A helical protein surface that mixes hydrocarbon with charge poses a double problem: a binder has to cover the greasy side chains, which offer little directional guidance, while accommodating the arginines and glutamates between them. The target here, a bacterial addiction module protein, presented such a surface to an 84-residue minibinder.

Target sequence: MEHMEKFQDILEAADRLSLEDKEALIDVLQRRLVDQRREEIAREIEAARREFQSGQCRPMTPDQVMKEIKDVLF

Starting binder sequence: MKSLYEKYAEEFKKDGDEVKAMIGLILASLAAIGMSEEDLETLYEILLEGLEGVPEDEAFYILRKVFKIAVKKAAKAAEKAAKA

This is the structural model for those sequences.
């Protein structure tokens, strides 16, 4: 069974990369994080959609949503 | 931050589309609490795509849910930045 590497071990291995490989790794990770963020938002939308379509949710008026947004700012 | 809020609110005001206006308000609110422009652009793109053709009442429900999740993420990021 393969053991997971600790974060510190990953950092040390990355530090041994050439400058060029470090730059490439950063670019790959940034792209993957963007993709992961997009997938998370899409899943949140789909989950909310299923909740609404199931008929188990309470309708929201635009004024109610606006109030929740304003409560966050103030 | 105020300019982003004004930009989105003004742009969608012309259409009379309440869903698009709500998207704009949400993005401006998230910008005000520290969400990066890159994350805001990503969220905007996915919301426009995911809400295409969705009835307004369903869209408002989705926007509320997504907003609440995004607020938690943005507040957490701002808290980490303040500690640094």
């Amino acid at each position: 069974m393969e053991h997971m590497e600790k974060f510190q071990d990953i950092l040390e291995a990355a530090d041994r990369l050439s400058l060029e490989d470090k730059e490439a790794l950063i670019d790959v990770l940034q792209r993957r994080l963007v993709d992961q963020r997009r997938e998370e938002i899409a899943r949140e939308i789909e989950a909310a959609r299923r909740e609404f379509q199931s008929g188990q949710c309470r309708p929201m008026t635009p004024d109610q949503v606006m109030k929740e947004i304003k409560d966050v700012l103030f | 931050m105020k300019s982003l809020y004004e930009k989105y609110a003004e742009e969608f005001k012309k259409d009379g589309d309440e869903v698009k206006a709500m998207i704009g308000l949400i993005l401006a609110s998230l910008a005000a609490i520290g969400m990066s422009e890159e994350d805001l652009e990503t969220l905007y793109e996915i919301l426009l795509e995911g809400l295409e053709g969705v009835p307004e009442d369903e869209a408002f429900y989705i926007l509320r849910k997504v907003f609440k999740i995004a607020v938690k993420k943005a507040a957490k990021a701002a808290e980490k930045a303040a500690k640094a």

All structures and effects described here were computed, and real binding may differ.

At the start, the binder's second helix lay against the target's Pro62, Val65, Met66, Ile69 and Leu73. Its third helix met the target's Arg37, Arg38, Ile41 and Ile45, and its fourth reached across the target from Glu40 to Val72. Each variant was made from the best design so far, which was replaced only when a variant did better.

The first mutation, F60Y in the fourth helix, was predicted to preserve binding. Like phenylalanine, the tyrosine rested on the target's Pro62, and it also reached the target's Met60. The added hydroxyl was apparently easy to accommodate but earned nothing, so the starting design stayed.

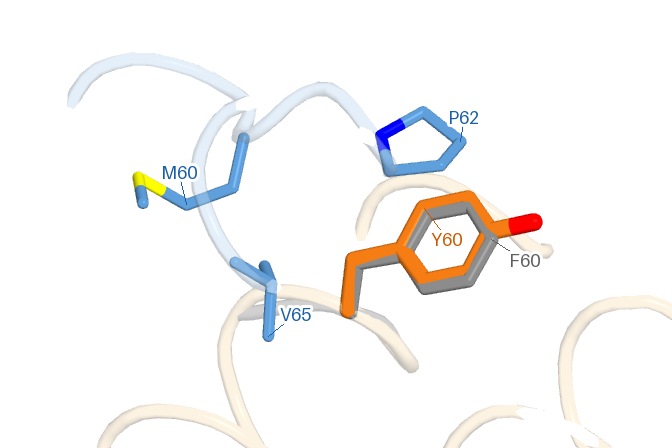
F60Y near the target's Met60, Pro62 and Val65, with the old side chain gray, the new one orange and target residues blue. In every panel, a dashed line is a polar contact in that particular model; the discussion ignores those that don't recur across predictions.

S29E+F60V, compared with the starting design, produced equivalent predicted binding. In the second helix, position 29 exchanged contact with the target's Leu73 for a salt bridge to its Lys70. Valine at 60 still met the target's Pro62 and added its Val65, suggesting that an aromatic ring was dispensable there. Neither mutation was kept.

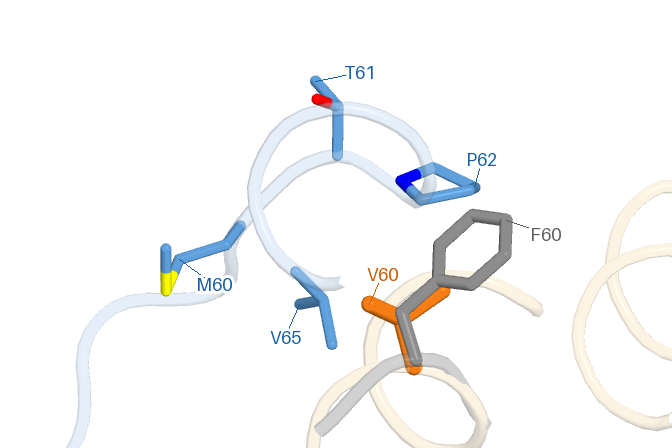
F60V beside the target's Met60, Thr61, Pro62 and Val65.

With D39S+A70E, modelled binding went up. The binder's Asp39, in the third helix, had formed a salt bridge with the target's Arg37; serine instead lay against that arginine and made a backbone hydrogen bond. The new Glu70 on the fourth helix, where alanine had made no lasting contact, took over the salt bridge despite lying near the target's like-charged Glu44. Elsewhere, the binder's Lys13 paired with the target's Asp63. Relocating the acid may have helped, but neither mutation was tested alone. Both were carried forward.

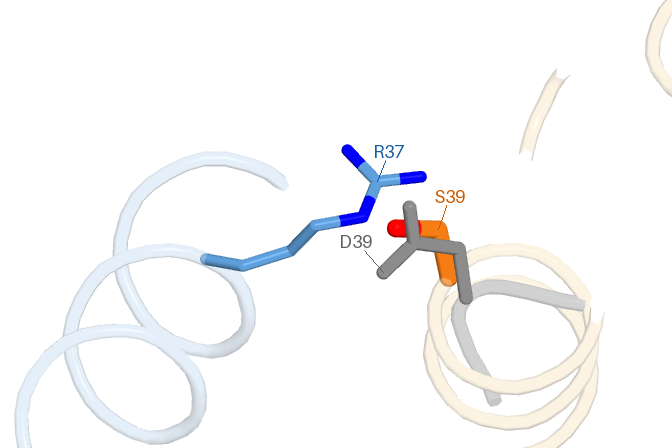
D39S next to the target's Arg37.

Judged against this new best design, the predicted hold of A21S+I46L was neither firmer nor looser. The binder's Ala21 had only grazed the target's Met66, and serine made no persistent contact. In the third helix, Leu46 covered the target's Arg38 and Ile41 as its isomer isoleucine had, which probably explains the tie.

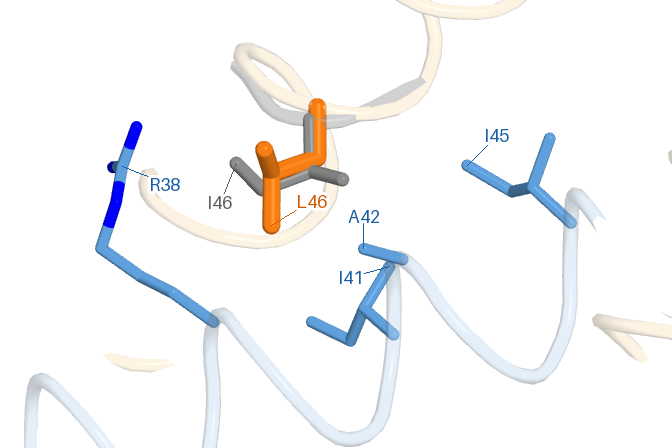
I46L among the target's Arg38, Ile41, Ala42 and Ile45.

R64F+V66I, both in the fourth helix, was neither a gain nor a loss in computed binding. Phenylalanine at 64 gave up arginine's salt bridge to the target's Glu68 and its contact with Val65, but still lay against Met60 and Glu68. Isoleucine at 66 touched the target's Glu44 and Ile45, as valine had. The extra hydrophobic surface brought no net benefit.

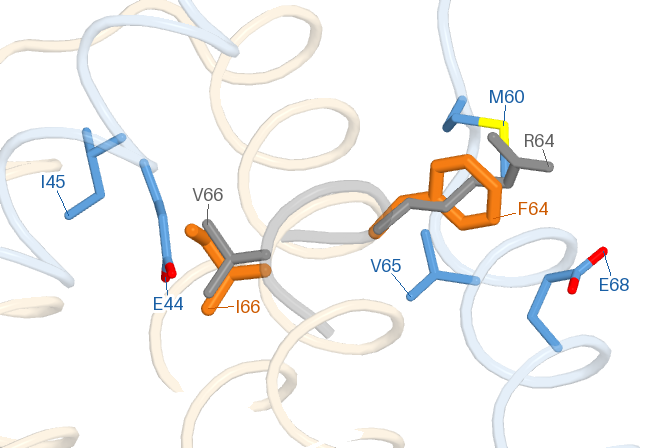
R64F+V66I with the target's Glu44, Ile45, Met60, Val65 and Glu68.

Once I62V was in the fourth helix, expected affinity was unchanged. Valine, one carbon shorter, retained isoleucine's contacts with the target's Ile45, Ala48 and Arg49, and the binder's loop residue Val54 now also reached Arg49. Either branched side chain seemed adequate, and the variant was set aside.

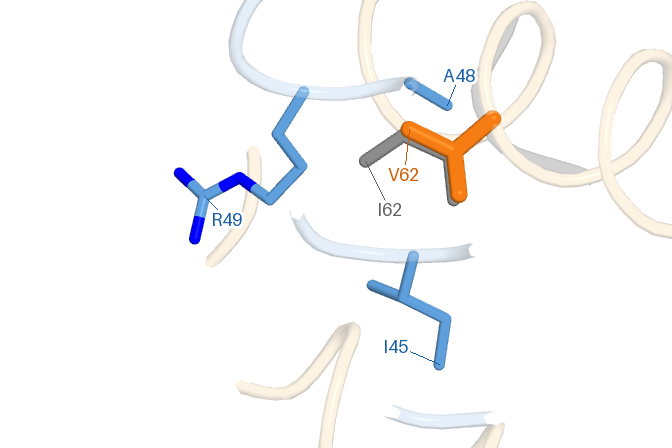
I62V facing the target's Ile45, Ala48 and Arg49.

A31E likewise preserved predicted binding. Neither alanine nor glutamate at this second-helix position engaged the target. The salt bridge from the binder's Lys13 to the target's Asp63 disappeared, as it had in the previous three variants, so it probably contributed little.

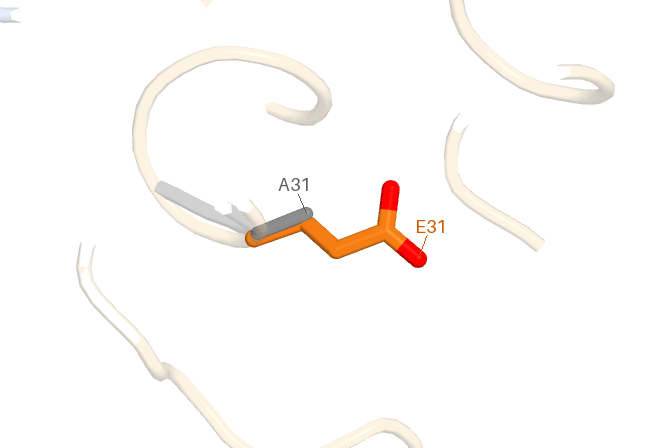
A31E, with no target residue near enough to be drawn.

M22I produced tighter modelled binding than the best design so far. Methionine, in the second helix, had touched the target's Pro62, Val65, Met66 and Ile69. Isoleucine kept all but Ile69, and the binder's Lys13 settled against Met66. A compact side chain with fewer rotatable bonds may have fitted this hydrophobic patch at a smaller cost in flexibility. M22I was carried forward.

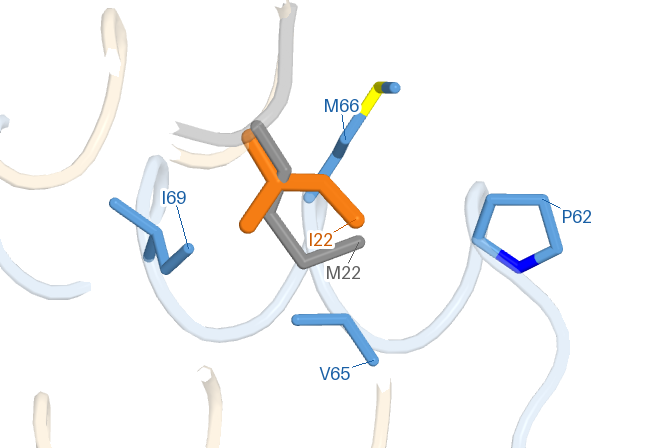
M22I against the target's Pro62, Val65, Met66 and Ile69.

With R64E, predicted binding stayed put. The charge reversal replaced a salt bridge to the target's Glu68 with a potentially repulsive pairing, yet glutamate still lay along the target's Met60, Val65 and Glu68. Together with the earlier phenylalanine, this suggested that charge mattered little at binder position 64.

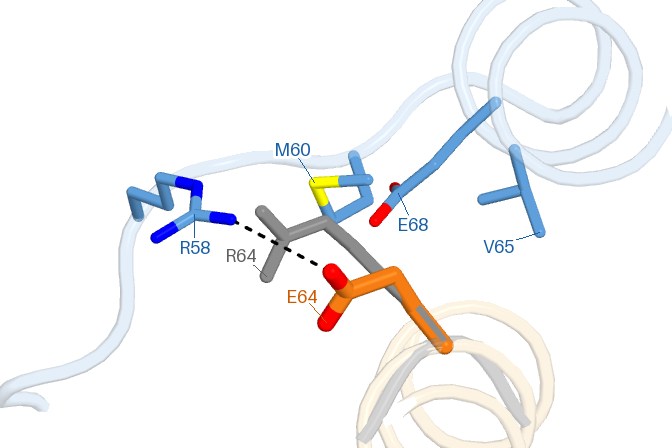
R64E near the target's Arg58, Met60, Val65 and Glu68.

The computed grip of I26M+E58G was no firmer or looser than that of the best design so far. Methionine at 26, in the second helix, took over isoleucine's contact with the target's Ile69. Glycine at 58, in the fourth, lost a salt bridge to the target's Arg49 and a hydrogen bond to Gln53, and only brushed Phe52. Water competes for exposed polar groups, which may explain the tie, although one mutation could have offset the other.

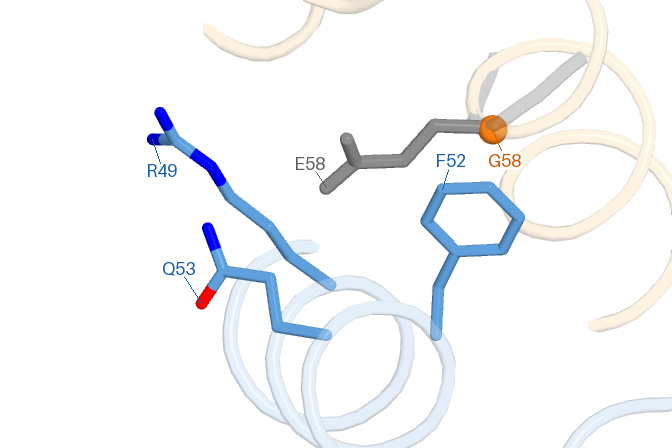
E58G beside the target's Arg49, Phe52 and Gln53.

In predicted binding, I22P was a large step backward. Of the target's Pro62, Val65 and Met66, proline reached only the last, and the binder's Lys13 and Glu18 lost contacts nearby. Proline lacks the amide hydrogen used in helical hydrogen bonding, so it may have distorted the second helix as well as uncovering the patch. Ile22 stayed.

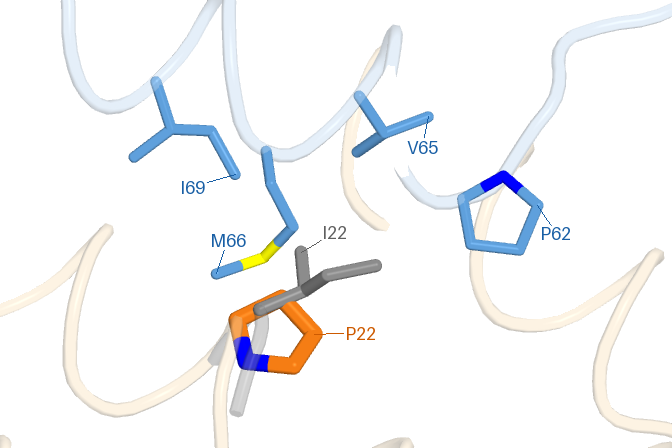
I22P with the target's Pro62, Val65, Met66 and Ile69.

I69N left expected affinity unchanged. Asparagine at this fourth-helix position lay against the target's Glu44 just as isoleucine had. With a charged neighbor, there was presumably little reason to prefer hydrocarbon to an amide.

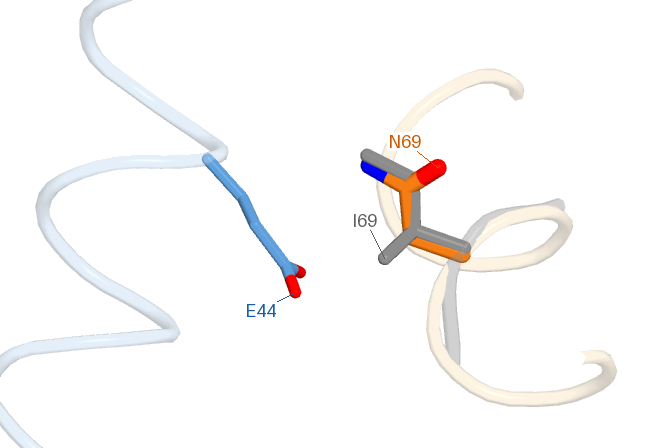
I69N next to the target's Glu44.

The predicted consequence of L25V was weakened binding. Valine, in the second helix, still touched the target's Met66, Ile69 and Lys70, although the binder's Lys13 lost contact with Met66. The retained contacts hardly explain the decline; being shorter and less favorable in helices, valine may have filled the space less well. Leu25 stayed.

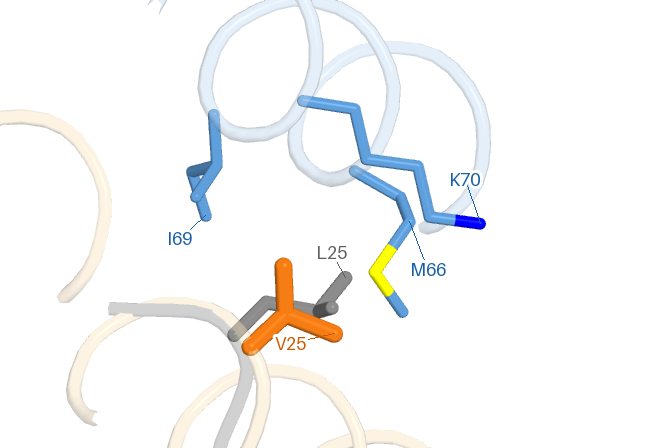
L25V against the target's Met66, Ile69 and Lys70.

E45K produced modelled binding equivalent to that of the best design so far. Glutamate in the third helix had paired with the target's Arg38, whereas lysine found no stable partner. Here a salt bridge could be removed, on its own, without evident cost.

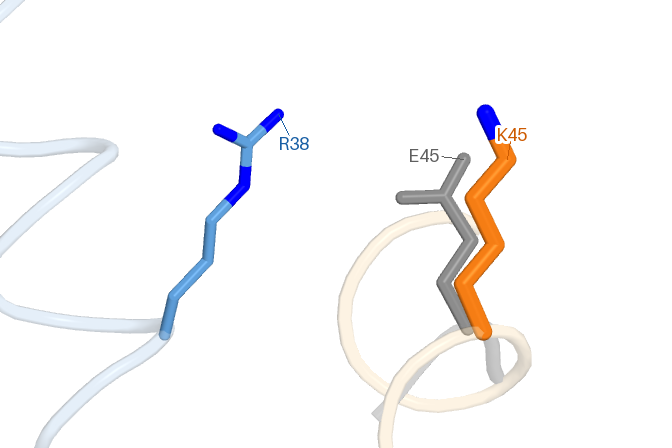
E45K near the target's Arg38.

With I46T+I62V, predicted binding rose. The binder's Ile46 had touched the target's Arg38, Ile41 and Ala42, while the smaller threonine kept only Ile41. Val62 preserved the contacts of isoleucine, and the binder's Thr42 and Val54 gained contacts with the target's Arg37 and Arg49, respectively. The earlier tie for I62V alone points toward threonine or the combination, though that test preceded M22I. Smaller side chains may have let the helices settle together more comfortably. Both mutations were carried forward.

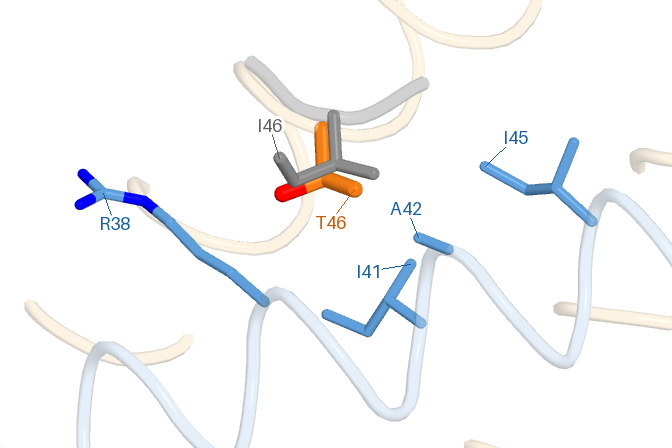
I46T among the target's Arg38, Ile41, Ala42 and Ile45.

Judged against this design, the computed hold of L47E+F67V was far looser. In the third helix, Leu47 had covered the target's Ile45; glutamate lay against Arg38 and Ala42 instead. In the fourth, valine at 67 kept the target's Ile69 but lost Val72. The binder shifted on the target, and its Ile22 and Leu25 lost contacts too. A charge beside a greasy surface and the loss of a large ring were both plausible causes, which this variant could not separate.

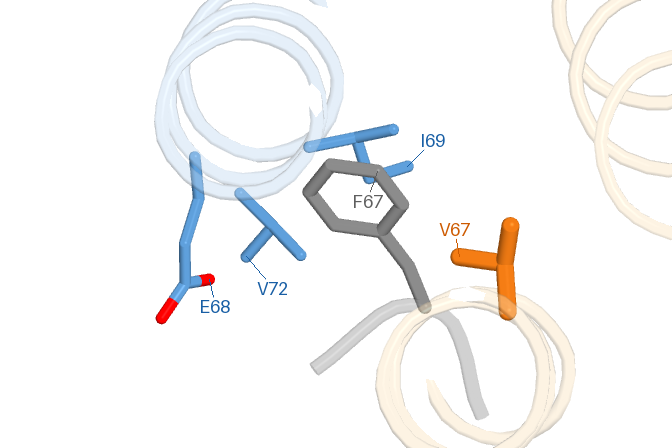
F67V near the target's Glu68, Ile69 and Val72.

I26A+Y61K was a major step backward in predicted binding. Alanine at 26 scarcely reached the target's Ile69. In the fourth helix, Tyr61 had hydrogen-bonded to the target's Glu51 and rested on Phe52 and Cys57. Lysine kept the latter pair but left Glu51, reaching the target's Pro59, Met60 and the backbone of Arg58. These new contacts apparently could not compensate for the lost hydrophobic bulk, the lost hydrogen bond, or both. The variant was discarded.

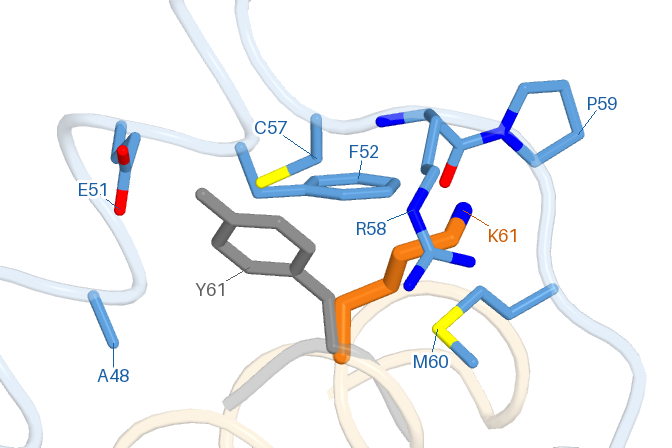
Y61K with the target's Ala48, Glu51, Phe52 and Cys57 through Met60.

With K73R in place, expected affinity was unchanged. Lysine in the fourth helix had bridged to the target's Glu40 and Glu44. Arginine kept only Glu40 and lay against the like-charged Arg37, which lost its contacts with the binder's Met35 and Ser39. The rearrangement was tolerated, but Lys73 remained.

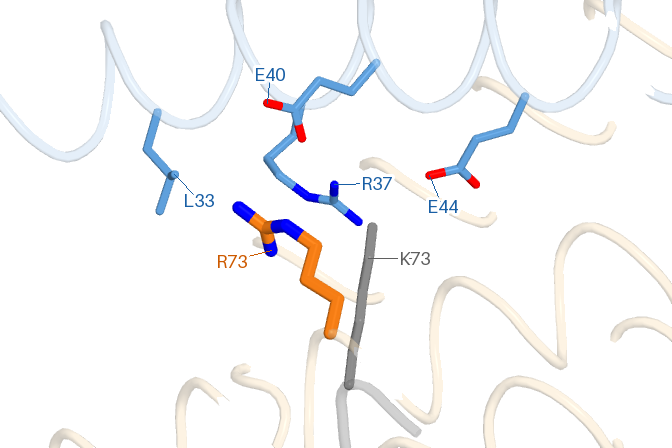
K73R among the target's Leu33, Arg37, Glu40 and Glu44.

L43V strengthened predicted binding. Valine in the third helix touched the target's Ile41, as leucine had, but its surroundings changed. The binder's Glu70 gave up its salt bridge to the target's Arg37 and met Ile41, Thr46 reached the target's Arg38, and Leu47 left the target's Ile45. The shorter side chain may have allowed a closer fit around Ile41, and it was kept.

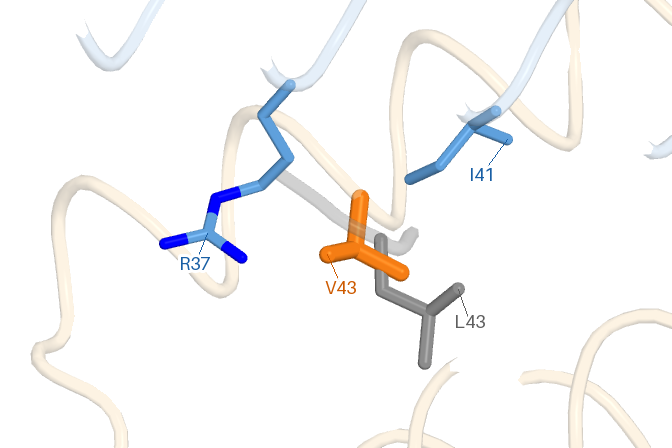
L43V beside the target's Arg37 and Ile41.

That variant was the best overall. It carried M22I+D39S+L43V+I46T+I62V+A70E and was predicted, with a confidently modelled interface, to bind far better than the start.

Final binder sequence: MKSLYEKYAEEFKKDGDEVKAIIGLILASLAAIGMSEESLETVYETLLEGLEGVPEDEAFYVLRKVFKIEVKKAAKAAEKAAKA

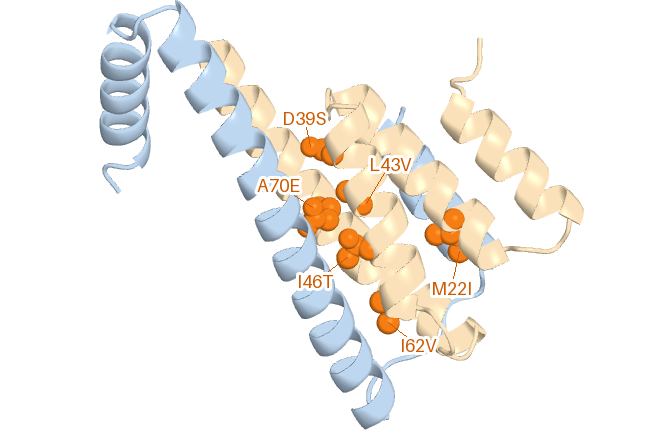
The final complex, with the target pale blue, the binder pale orange and side chains that differ from the start as orange spheres.

For this target, the predictions favor well-fitted hydrophobic cover over the patch formed by its Pro62, Val65, Met66, Ile69 and Val72. On the binder, that means isoleucine at 22 and leucine at 25, avoiding proline and valine, respectively. They also favor retaining a sizeable nonpolar residue at 26, Phe67, Leu47, and Tyr61 against the target's Glu51 and Phe52, although the evidence for these came from paired mutations.

Around the target's Ile41 and Ile45, the predictions favor compact binder side chains: valine at 43, and threonine at 46 together with valine at 62. Near the target's Arg37, they favor Ser39 combined with Glu70, even though the latter's salt bridge did not last. Binder positions 31, 45, 58, 60, 64 and 69 accepted quite different chemistry, and individual salt bridges often appeared expendable. The predictions therefore favor attending to shape first, and avoiding changes that break a helix or strip cover from the target's hydrophobic surface.